# Side-chain requirements of a nanobody against a Bacillales adhesin

The site on this Bacillales adhesin poses a mixed chemical problem. Its strands place hydrophobic side chains beside glycines, which offer little but backbone, and charged groups lie among them. A binder has to cover the nonpolar surface while finding partners for the polar groups that it shields from water.

The target sequence, possibly one domain of the protein, is: MNVTSDAVEFLKSVVEEKGAEGIRFFKAGEGCCGPSFGLGLDPSQESDQIHQLDGLQLAVDAELKDSVDAITLDVEETPEGPQIVMLGGNAC

The starting nanobody (VHH) is: EVQLVESGGGLVQPGGSLTLSCAASGFISDINTMAWYRQAPGKKRELVAGINELIRPEYMDSVKGRFTISRDNAKNSVYLQMNSLRAEDTAVYYCAAISYDGGEYESYWGQGTLVTVSS

A model of the two together, with the target as the first chain:
């Protein structure tokens, strides 16, 4: 899994504002093209794969460890403000 | 227990518009993700659009630019604005929610609302 510098900086600001431990990459469900993914401010779980990215803790659900290698997290400006975009995850 | 109630389905002509609504009720501690799925007769259920607390909304390719998902956190509600409707959009549309309950994610589904796009 790759996380751009802009995405790391944005996520660090969100974690600090919310007072969270970090962010967690979790499995949201099954789609026609493999698992759907989500990000949340949930605490890490014991089985998670932990990444430290320039002061940001990113926990990856153990079920997802092989699925996230091709994914890049970037940040994109939207009319509602900056939001995370996942690149490289969809293969149908 | 969480209940999802869809509304806004109906019969519409091609090129028309509909707005689907989904209200979550019951005891809800934290809803992370809400989504719309659809299932046409004889086909597998497919993800139409999803909205998450951190990630930009996601859409299936065939609806990008025509459908817009939005969320009202104060009402625990999600909406699907469907514009430029086509016959291929005819399906039962289901609302889904994923809630985090202190260590486990739970998924919830509505009963569905029918959208028919026909001349």
């Amino acid at each position: 899994m790759n996380v751009t510098s802009d995405a790391v900086e944005f996520l660090k600001s969100v974690v600090e504002e919310k007072g969270a431990e970090g962010i967690r990459f979790f499995k949201a469900g099954e789609g026609c093209c493999g698992p759907s993914f989500g990000l949340g401010l949930d605490p890490s779980q014991e089985s998670d794969q932990i990444h430290q990215l320039d002061g940001l803790q990113l926990a990856v659900d153990a079920e997802l460890k092989d699925s996230v290698d091709a994914i890049t997290l970037d940040v994109e400006e939207t009319p509602e403000g900056p939001q995370i975009v996942m690149l490289g995850g969809n293969a149908c | 227990e969480v209940q999802l109630v869809e509304s806004g389905g109906g019969l519409v002509q091609p090129g028309g518009s509909l707005t689907l609504s989904c209200a979550a009720s019951g005891f809800i501690s934290d809803i992370n993700t809400m989504a719309w799925y659809r299932q046409a007769p004889g086909k597998k259920r497919e993800l139409v659009a999803g909205i998450n607390e951190l990630i930009r909304p996601e859409y299936m390719d065939s609806v990008k630019g025509r459908f817009t998902i939005s969320r009202d956190n104060a009402k625990n509600s999600v909406y699907l604005q469907m514009n430029s409707l086509r016959a291929e959009d005819t399906a039962v549309y289901y609302c889904a929610a994923i809630s985090y309950d202190g260590g486990e994610y739970e998924s919830y589904w509505g009963q569905g609302t029918l959208v028919t796009v026909s001349s």

All structures and binding outcomes here come from computation, not from experiment. Residues are numbered sequentially along each chain rather than by an antibody scheme.

In the starting model, the binder's CDR1 loop meets target Phe26. CDR2 lies over target residues Gly38 to Gly40, pairs with the backbone of Ile84 and reaches Glu76, while CDR3 touches target Phe26, Ala28, Asp42, Pro43 and Gln45. Each variant is made from, and compared with, the current lead, meaning the best design so far.

## 1. Thr33Asn

Binder Thr33, in CDR1, only grazes target Phe26. With asparagine in its place, the variant ranks far better than the starting design and becomes the current lead.

Asn33 rests against target Ala28, and other contacts shift. Binder Leu47 meets target Gly31, binder Glu58 hydrogen-bonds to target Ser36, and binder Leu54 trades target Gly40 for Val14. The gain may therefore reflect better seating of the whole nanobody.

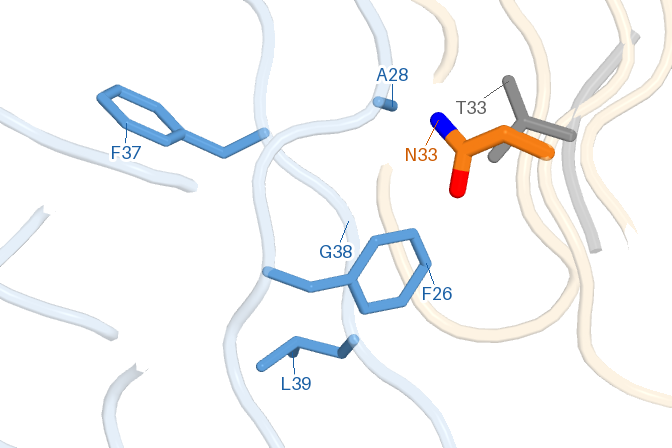
Thr33Asn is shown with the old side chain in gray, the new one in orange and target residues, including Phe26, Ala28 and Phe37, in blue. Only one of the repeated predictions is pictured each time, with dashes for its possible hydrogen bonds; some don't hold up in repeat predictions, and the text doesn't count them.

## 2. Tyr105Trp

In CDR3, binder Tyr105 lies against target Phe26 and Asp42 and hydrogen-bonds to Arg24 and Asp42. Substituting tryptophan is expected to hurt greatly.

No reliable binding arrangement emerges, so the new contacts are unknown. Tryptophan remains aromatic, but its larger ring system lacks a hydroxyl and probably cannot reproduce tyrosine's combination of fit and hydrogen bonding.

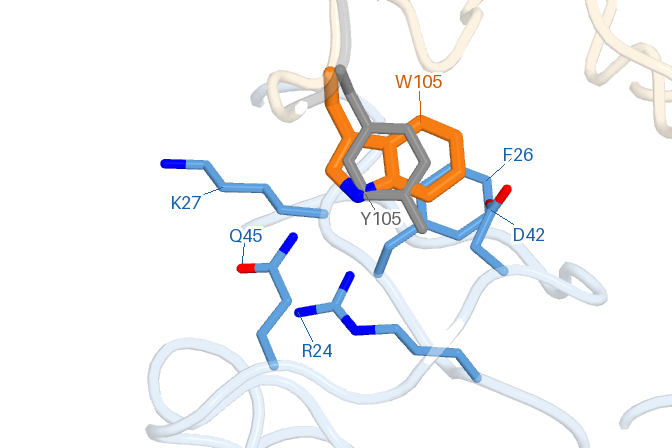
Tyr105Trp is shown near target Arg24, Phe26 and Asp42.

## 3. Ile31Leu and Arg56Asn

Binder Ile31 touches target Leu41. Binder Arg56, in CDR2, forms a salt bridge with target Glu76, leans on Val85 and shares a backbone hydrogen bond with Ile84. Changing them to leucine and asparagine, respectively, yields a variant that ranks far worse.

The model cannot place it with confidence. Losing the salt bridge is a plausible cause, since asparagine is short and neutral, but this pair does not separate the two substitutions.

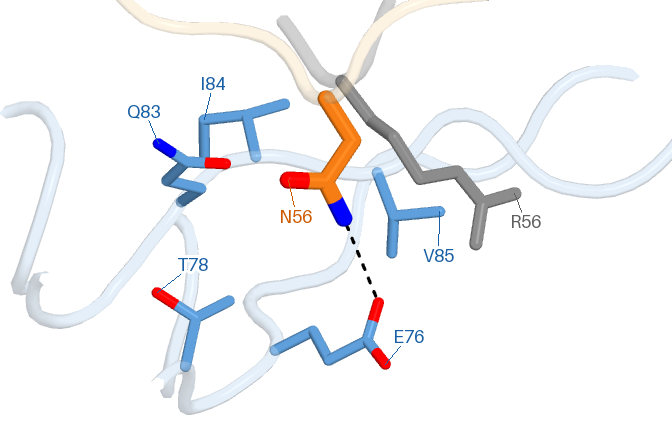
Arg56Asn appears with target Glu76, Ile84 and Val85.

## 4. Arg56Gly

Here binder Arg56 alone becomes glycine, removing the side chain that reaches target Glu76 and Val85. The variant underperforms severely in silico.

Its position on the target is uncertain. Glycine could in principle keep the backbone bond to target Ile84, so the result suggests that arginine's charge, its packing or its less flexible backbone is needed.

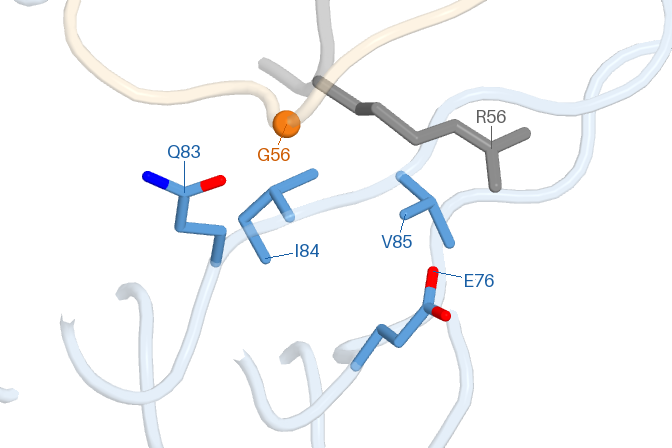
Arg56Gly is drawn beside target Glu76, Gln83, Ile84 and Val85.

## 5. Ile55Tyr and Tyr105Asn

Tyrosine replaces binder Ile55, which nestles against target Gly38, Leu39, Ile84 and Met86. Asparagine also replaces binder Tyr105, the partner of target Arg24, Phe26 and Asp42. Together, the substitutions are expected to hurt badly.

There is no dependable complex to inspect. A bulky ring may crowd the hydrophobic patch at position 55, and a short amide may fall short of its partners at position 105. Either could account for the loss.

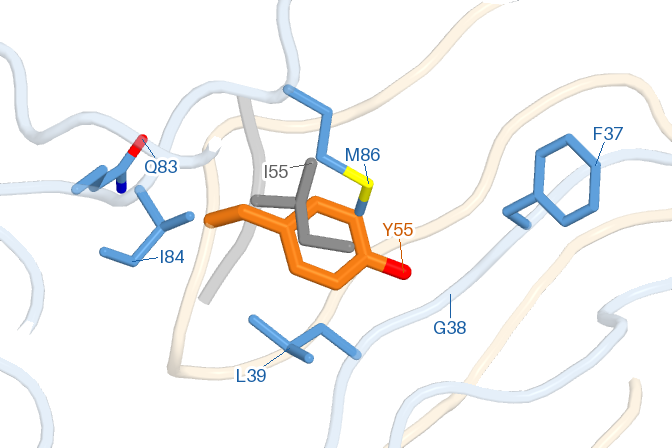
Ile55Tyr is shown among target Gly38, Leu39, Ile84 and Met86.

## 6. Leu54Asn

Binder Leu54 contacts target Val14 and Leu39, while its backbone hydrogen-bonds to that of target Ile84. The asparagine variant ranks far below the current lead.

No convincing docked structure results. Asparagine is close to leucine in size, which points to polarity as the problem: an amide would give up water to sit among side chains that cannot hydrogen-bond to it.

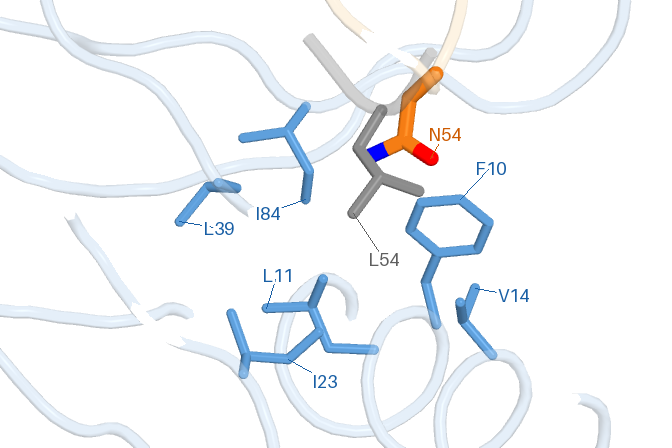
Leu54Asn, with the variant laid onto the earlier design's pose, is shown near target Val14, Leu39 and Ile84.

## 7. Ser99Thr

Binder Ser99, in CDR3, has no lasting contact with the target. Threonine leaves the ranking essentially unchanged, and the current lead keeps serine.

Thr99 does not engage the target either, so its extra methyl group probably lies outside the interface.

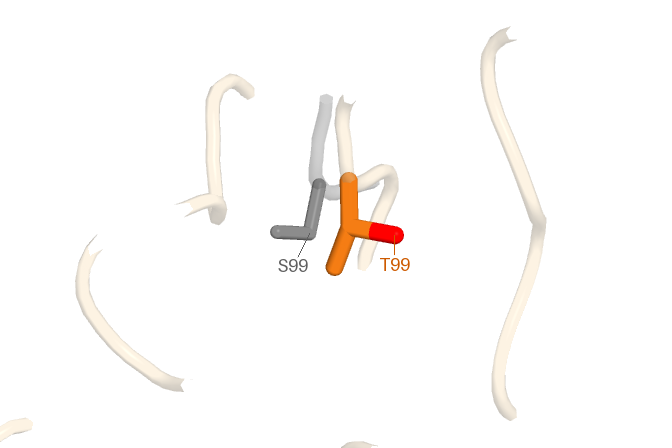
Ser99Thr is shown with no target residue close enough to draw.

## 8. Asn52Arg

In CDR2, binder Asn52 hydrogen-bonds to the backbone of target Leu39. With arginine here, the design underperforms in silico by a wide margin.

The binding geometry is left unresolved. A short amide suits a close approach to exposed backbone, whereas arginine probably overshoots and brings a charge into a tight space.

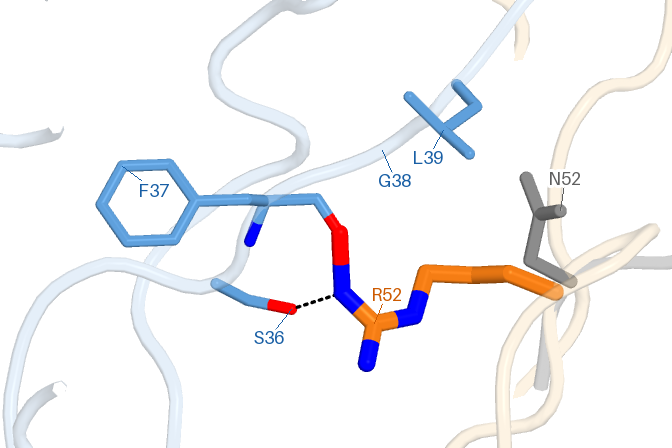
Asn52Arg appears beside target Ser36, Phe37, Gly38 and Leu39.

## 9. Leu54Ile and Ile98Val

Binder Leu54, which touches target Val14 and Leu39, becomes isoleucine. Binder Ile98, which sits on target Ala28 from CDR3, becomes valine. This variant ranks worse and is not carried forward.

Ile54 keeps target Leu39 and the backbone bond to Ile84 but loses Val14, and Val98 only brushes target Ala28. Branching closer to the backbone may reduce the reach of residue 54, although this variant alone cannot assign the loss to either substitution.

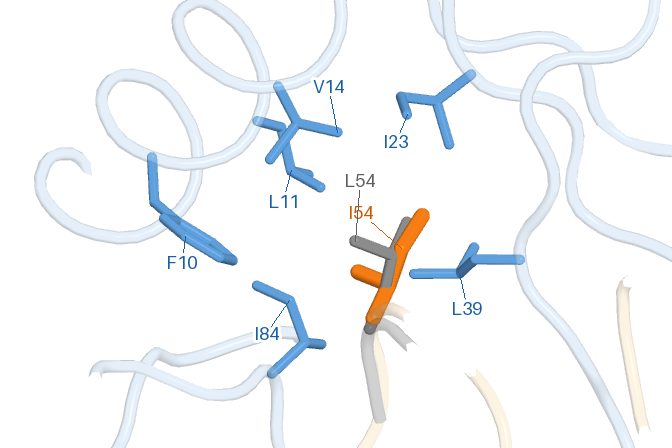
Leu54Ile is drawn with target Val14, Leu39 and Ile84.

## 10. Ile31Val

Valine shortens binder Ile31, the CDR1 residue against target Leu41, by one carbon. The substitution is expected neither to help nor to hurt appreciably, and it is not kept.

Val31 makes no persistent target contact, which suggests that the contact with Leu41 contributes little.

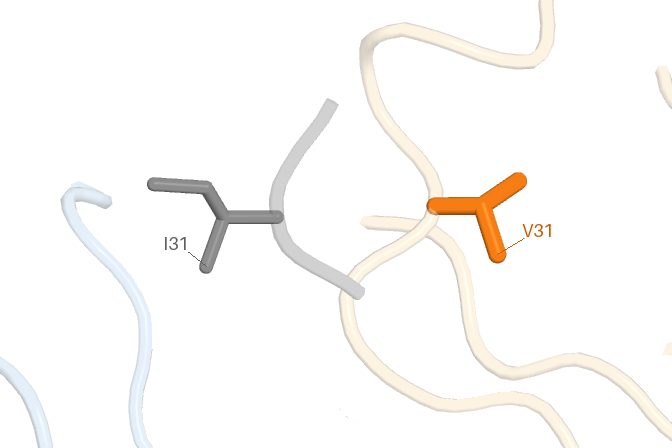
Ile31Val is shown with the old binder laid onto the new pose and no target residue near enough to draw.

## 11. Tyr105Gly

Glycine at binder position 105 removes the ring and hydroxyl that engage target Arg24, Phe26 and Asp42. The resulting design ranks far worse.

The model finds no trustworthy placement. Lost packing, lost hydrogen bonds and a looser CDR3 may all contribute. Since both tryptophan and glycine fare poorly, the position appears to need a particular shape and chemistry.

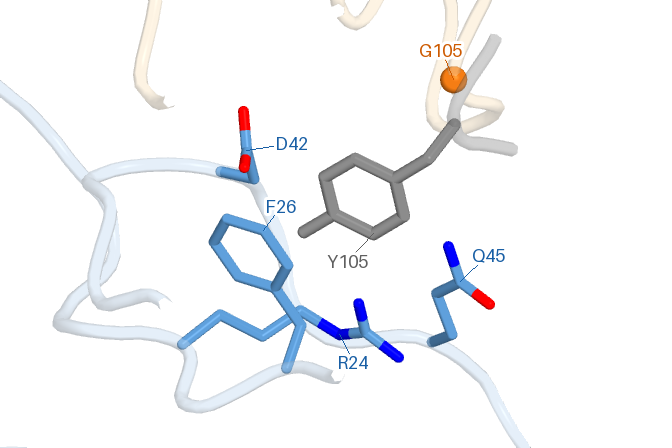
Tyr105Gly is shown with target Arg24, Phe26, Asp42 and Gln45.

## 12. Ile31Asn

Binder Ile31, in nonpolar contact with target Leu41, now becomes polar asparagine. The variant ranks about level with the current lead, which retains isoleucine.

Asn31 lies against target Gly40 and hydrogen-bonds to Asp42. The new bond may merely repay the cost of displacing water, and the position seems tolerant of different chemistries.

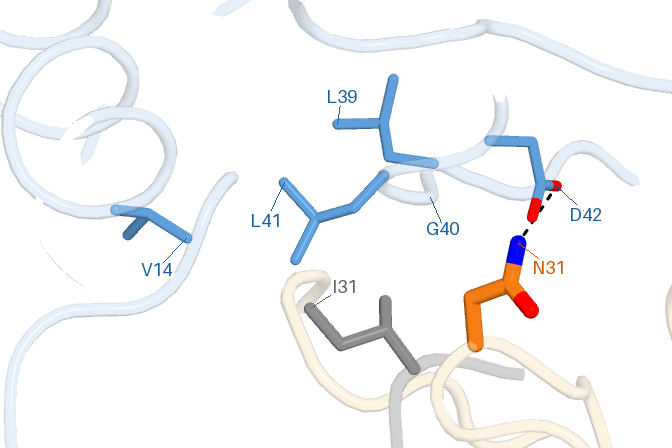
Ile31Asn appears near target Gly40, Leu41 and Asp42.

## 13. Ile98Val and Ser107Thr

Both substitutions fall in the binder's CDR3, where Ile98 contacts target Ala28 and Ser107 has no stable target partner. The pair outperforms the current lead in silico, and both are carried forward.

Val98 stays against target Ala28, Thr107 forms no regular contact, and binder Tyr100 loses its contact with target Pro43. These contacts do not explain the gain, and the variant does not show which substitution is responsible.

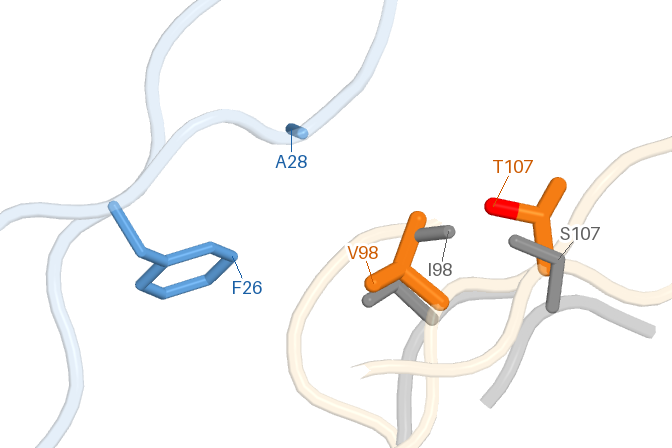
Ile98Val and Ser107Thr are shown with target Phe26 and Ala28.

## 14. Pro57Gly

Binder Pro57, in CDR2, makes only glancing contact with target Gln83. Replacing it with glycine is expected to hurt severely.

The variant has no well-defined bound position, and so slight a contact hardly accounts for that. Proline restricts the backbone while glycine frees it, so Pro57 may hold binder residues 54 to 56 in a shape that matches the target strand.

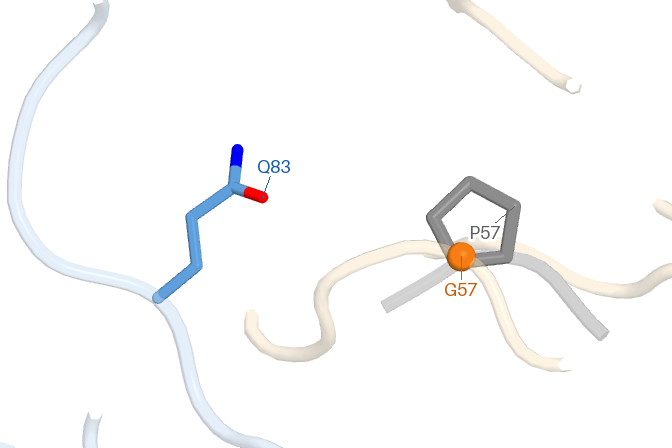
Pro57Gly is drawn next to target Gln83.

## 15. Glu104Gly

Glycine replaces binder Glu104, a CDR3 residue that skims target Gln45. The ranking hardly moves, so glutamate stays.

Gly104 remains in marginal contact with Gln45, and binder Tyr100 regains target Pro43. Neither the acidic side chain nor the recovered contact appears to matter much.

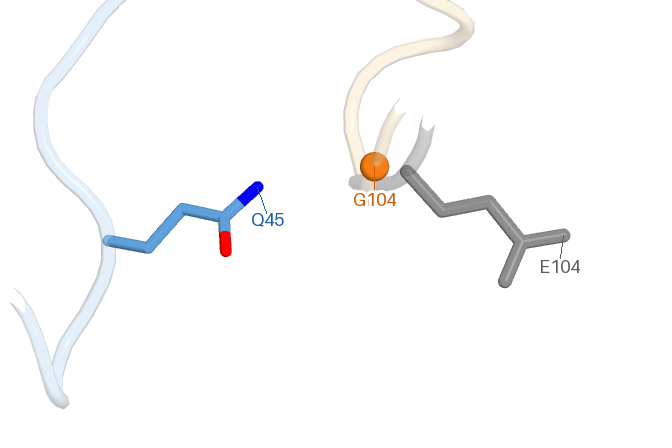
Glu104Gly is shown beside target Gln45.

## 16. Asn32Asp and Tyr105Phe

Binder Asn32 and Tyr105 both lie on target Phe26 and hydrogen-bond to Asp42, and Tyr105 also bonds to target Arg24. With aspartate at 32 and phenylalanine at 105, the variant ranks far worse.

No credible complex is predicted. Aspartate would bring a negative charge close to target Asp42, while phenylalanine lacks the hydrogen-bonding hydroxyl. Both could disturb the same polar cluster, and their effects cannot be separated here.

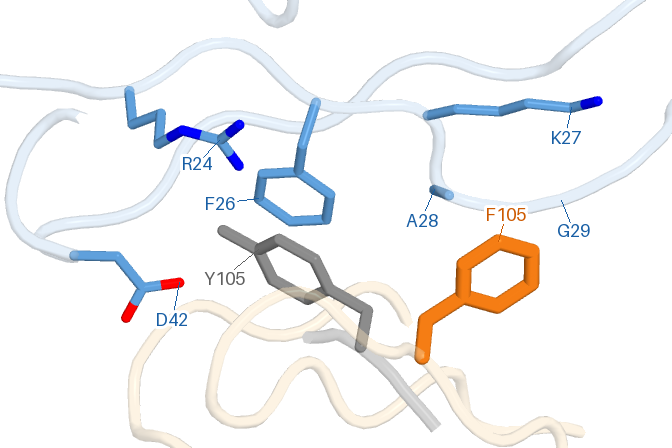
Tyr105Phe appears with target Arg24, Phe26 and Asp42.

## 17. Asn32Lys

Binder Asn32, the CDR1 neighbor of target Phe26 and hydrogen-bond partner of Asp42, becomes lysine. This variant greatly outperforms the current lead in silico and replaces it.

Lys32 keeps the contact with Phe26 and forms a salt bridge with Asp42. Its hydrocarbon chain probably suits the ring while its charged tip suits the carboxylate. Binder Asp30 also comes close to target Asp42, a like-charge pairing that the lysine may help offset.

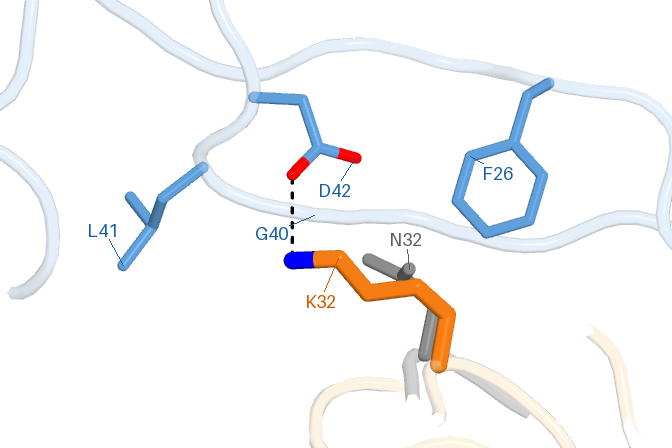
Asn32Lys is shown with target Phe26, Gly40, Leu41 and Asp42.

## 18. Val98Ile

Binder Val98, resting on target Ala28, returns to isoleucine while Thr107 stays. The reversal ranks worse, so valine is retained.

Ile98 also touches Ala28, so the contacts do not reveal the cause, though the smaller side chain may fit more easily. This single substitution supports valine as a contributor in variant 13 and makes Leu54Ile the likelier liability in variant 9.

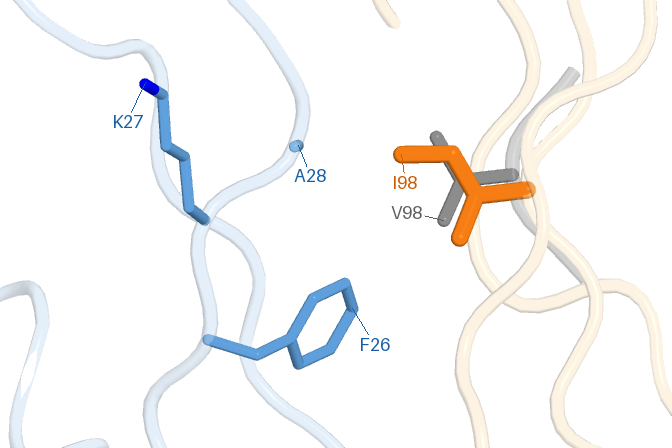
Val98Ile is drawn near target Phe26, Lys27 and Ala28.

## The final design

Variant 17 is the best design overall. It carries Asn32Lys, Thr33Asn, Ile98Val and Ser107Thr, ranks far better than the starting nanobody and has a confidently predicted interface.

Its sequence is: EVQLVESGGGLVQPGGSLTLSCAASGFISDIKNMAWYRQAPGKKRELVAGINELIRPEYMDSVKGRFTISRDNAKNSVYLQMNSLRAEDTAVYYCAAVSYDGGEYETYWGQGTLVTVSS

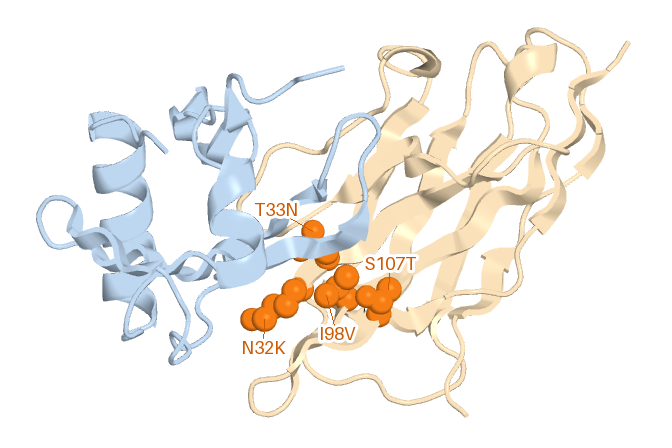
The whole final complex is shown with the target in pale blue, the binder in pale orange and the side chains that differ from the start as orange spheres.

## What this target wants from a binder

Around target Phe26 and Asp42, the predictions favor side chains that combine a nonpolar body with a polar tip: lysine at binder position 32 and tyrosine at 105. Beside target Ala28, they favor valine over isoleucine at 98 and asparagine over threonine at 33. In the final model, binder Asn33 also touches target Phe26 and hydrogen-bonds to the backbone of Phe37.

CDR2 carries the other main part of the modelled interface. The favored binder residues are a short amide at 52 for the backbone of target Leu39, leucine at 54 for target Val14 and Leu39, arginine at 56 for target Glu76, and proline at 57, probably for rigidity. Binder Ile55 covers a hydrophobic patch, although no variant tests it alone. Binder positions 31, 99 and 104 tolerate the single substitutions tried, without predicted benefit.

The predictions argue against glycine at binder positions 56, 57 or 105, a polar amide at 54, arginine at 52 and tryptophan at 105. Aspartate at 32, isoleucine at 54, tyrosine at 55, asparagine at 56, and phenylalanine or asparagine at 105 are also suspect, though seen only in paired substitutions. Overall, the computed preference is for closely fitted aliphatic side chains on the target's nonpolar patches, short amides against its exposed backbone, and positive charges facing its Asp42 and Glu76.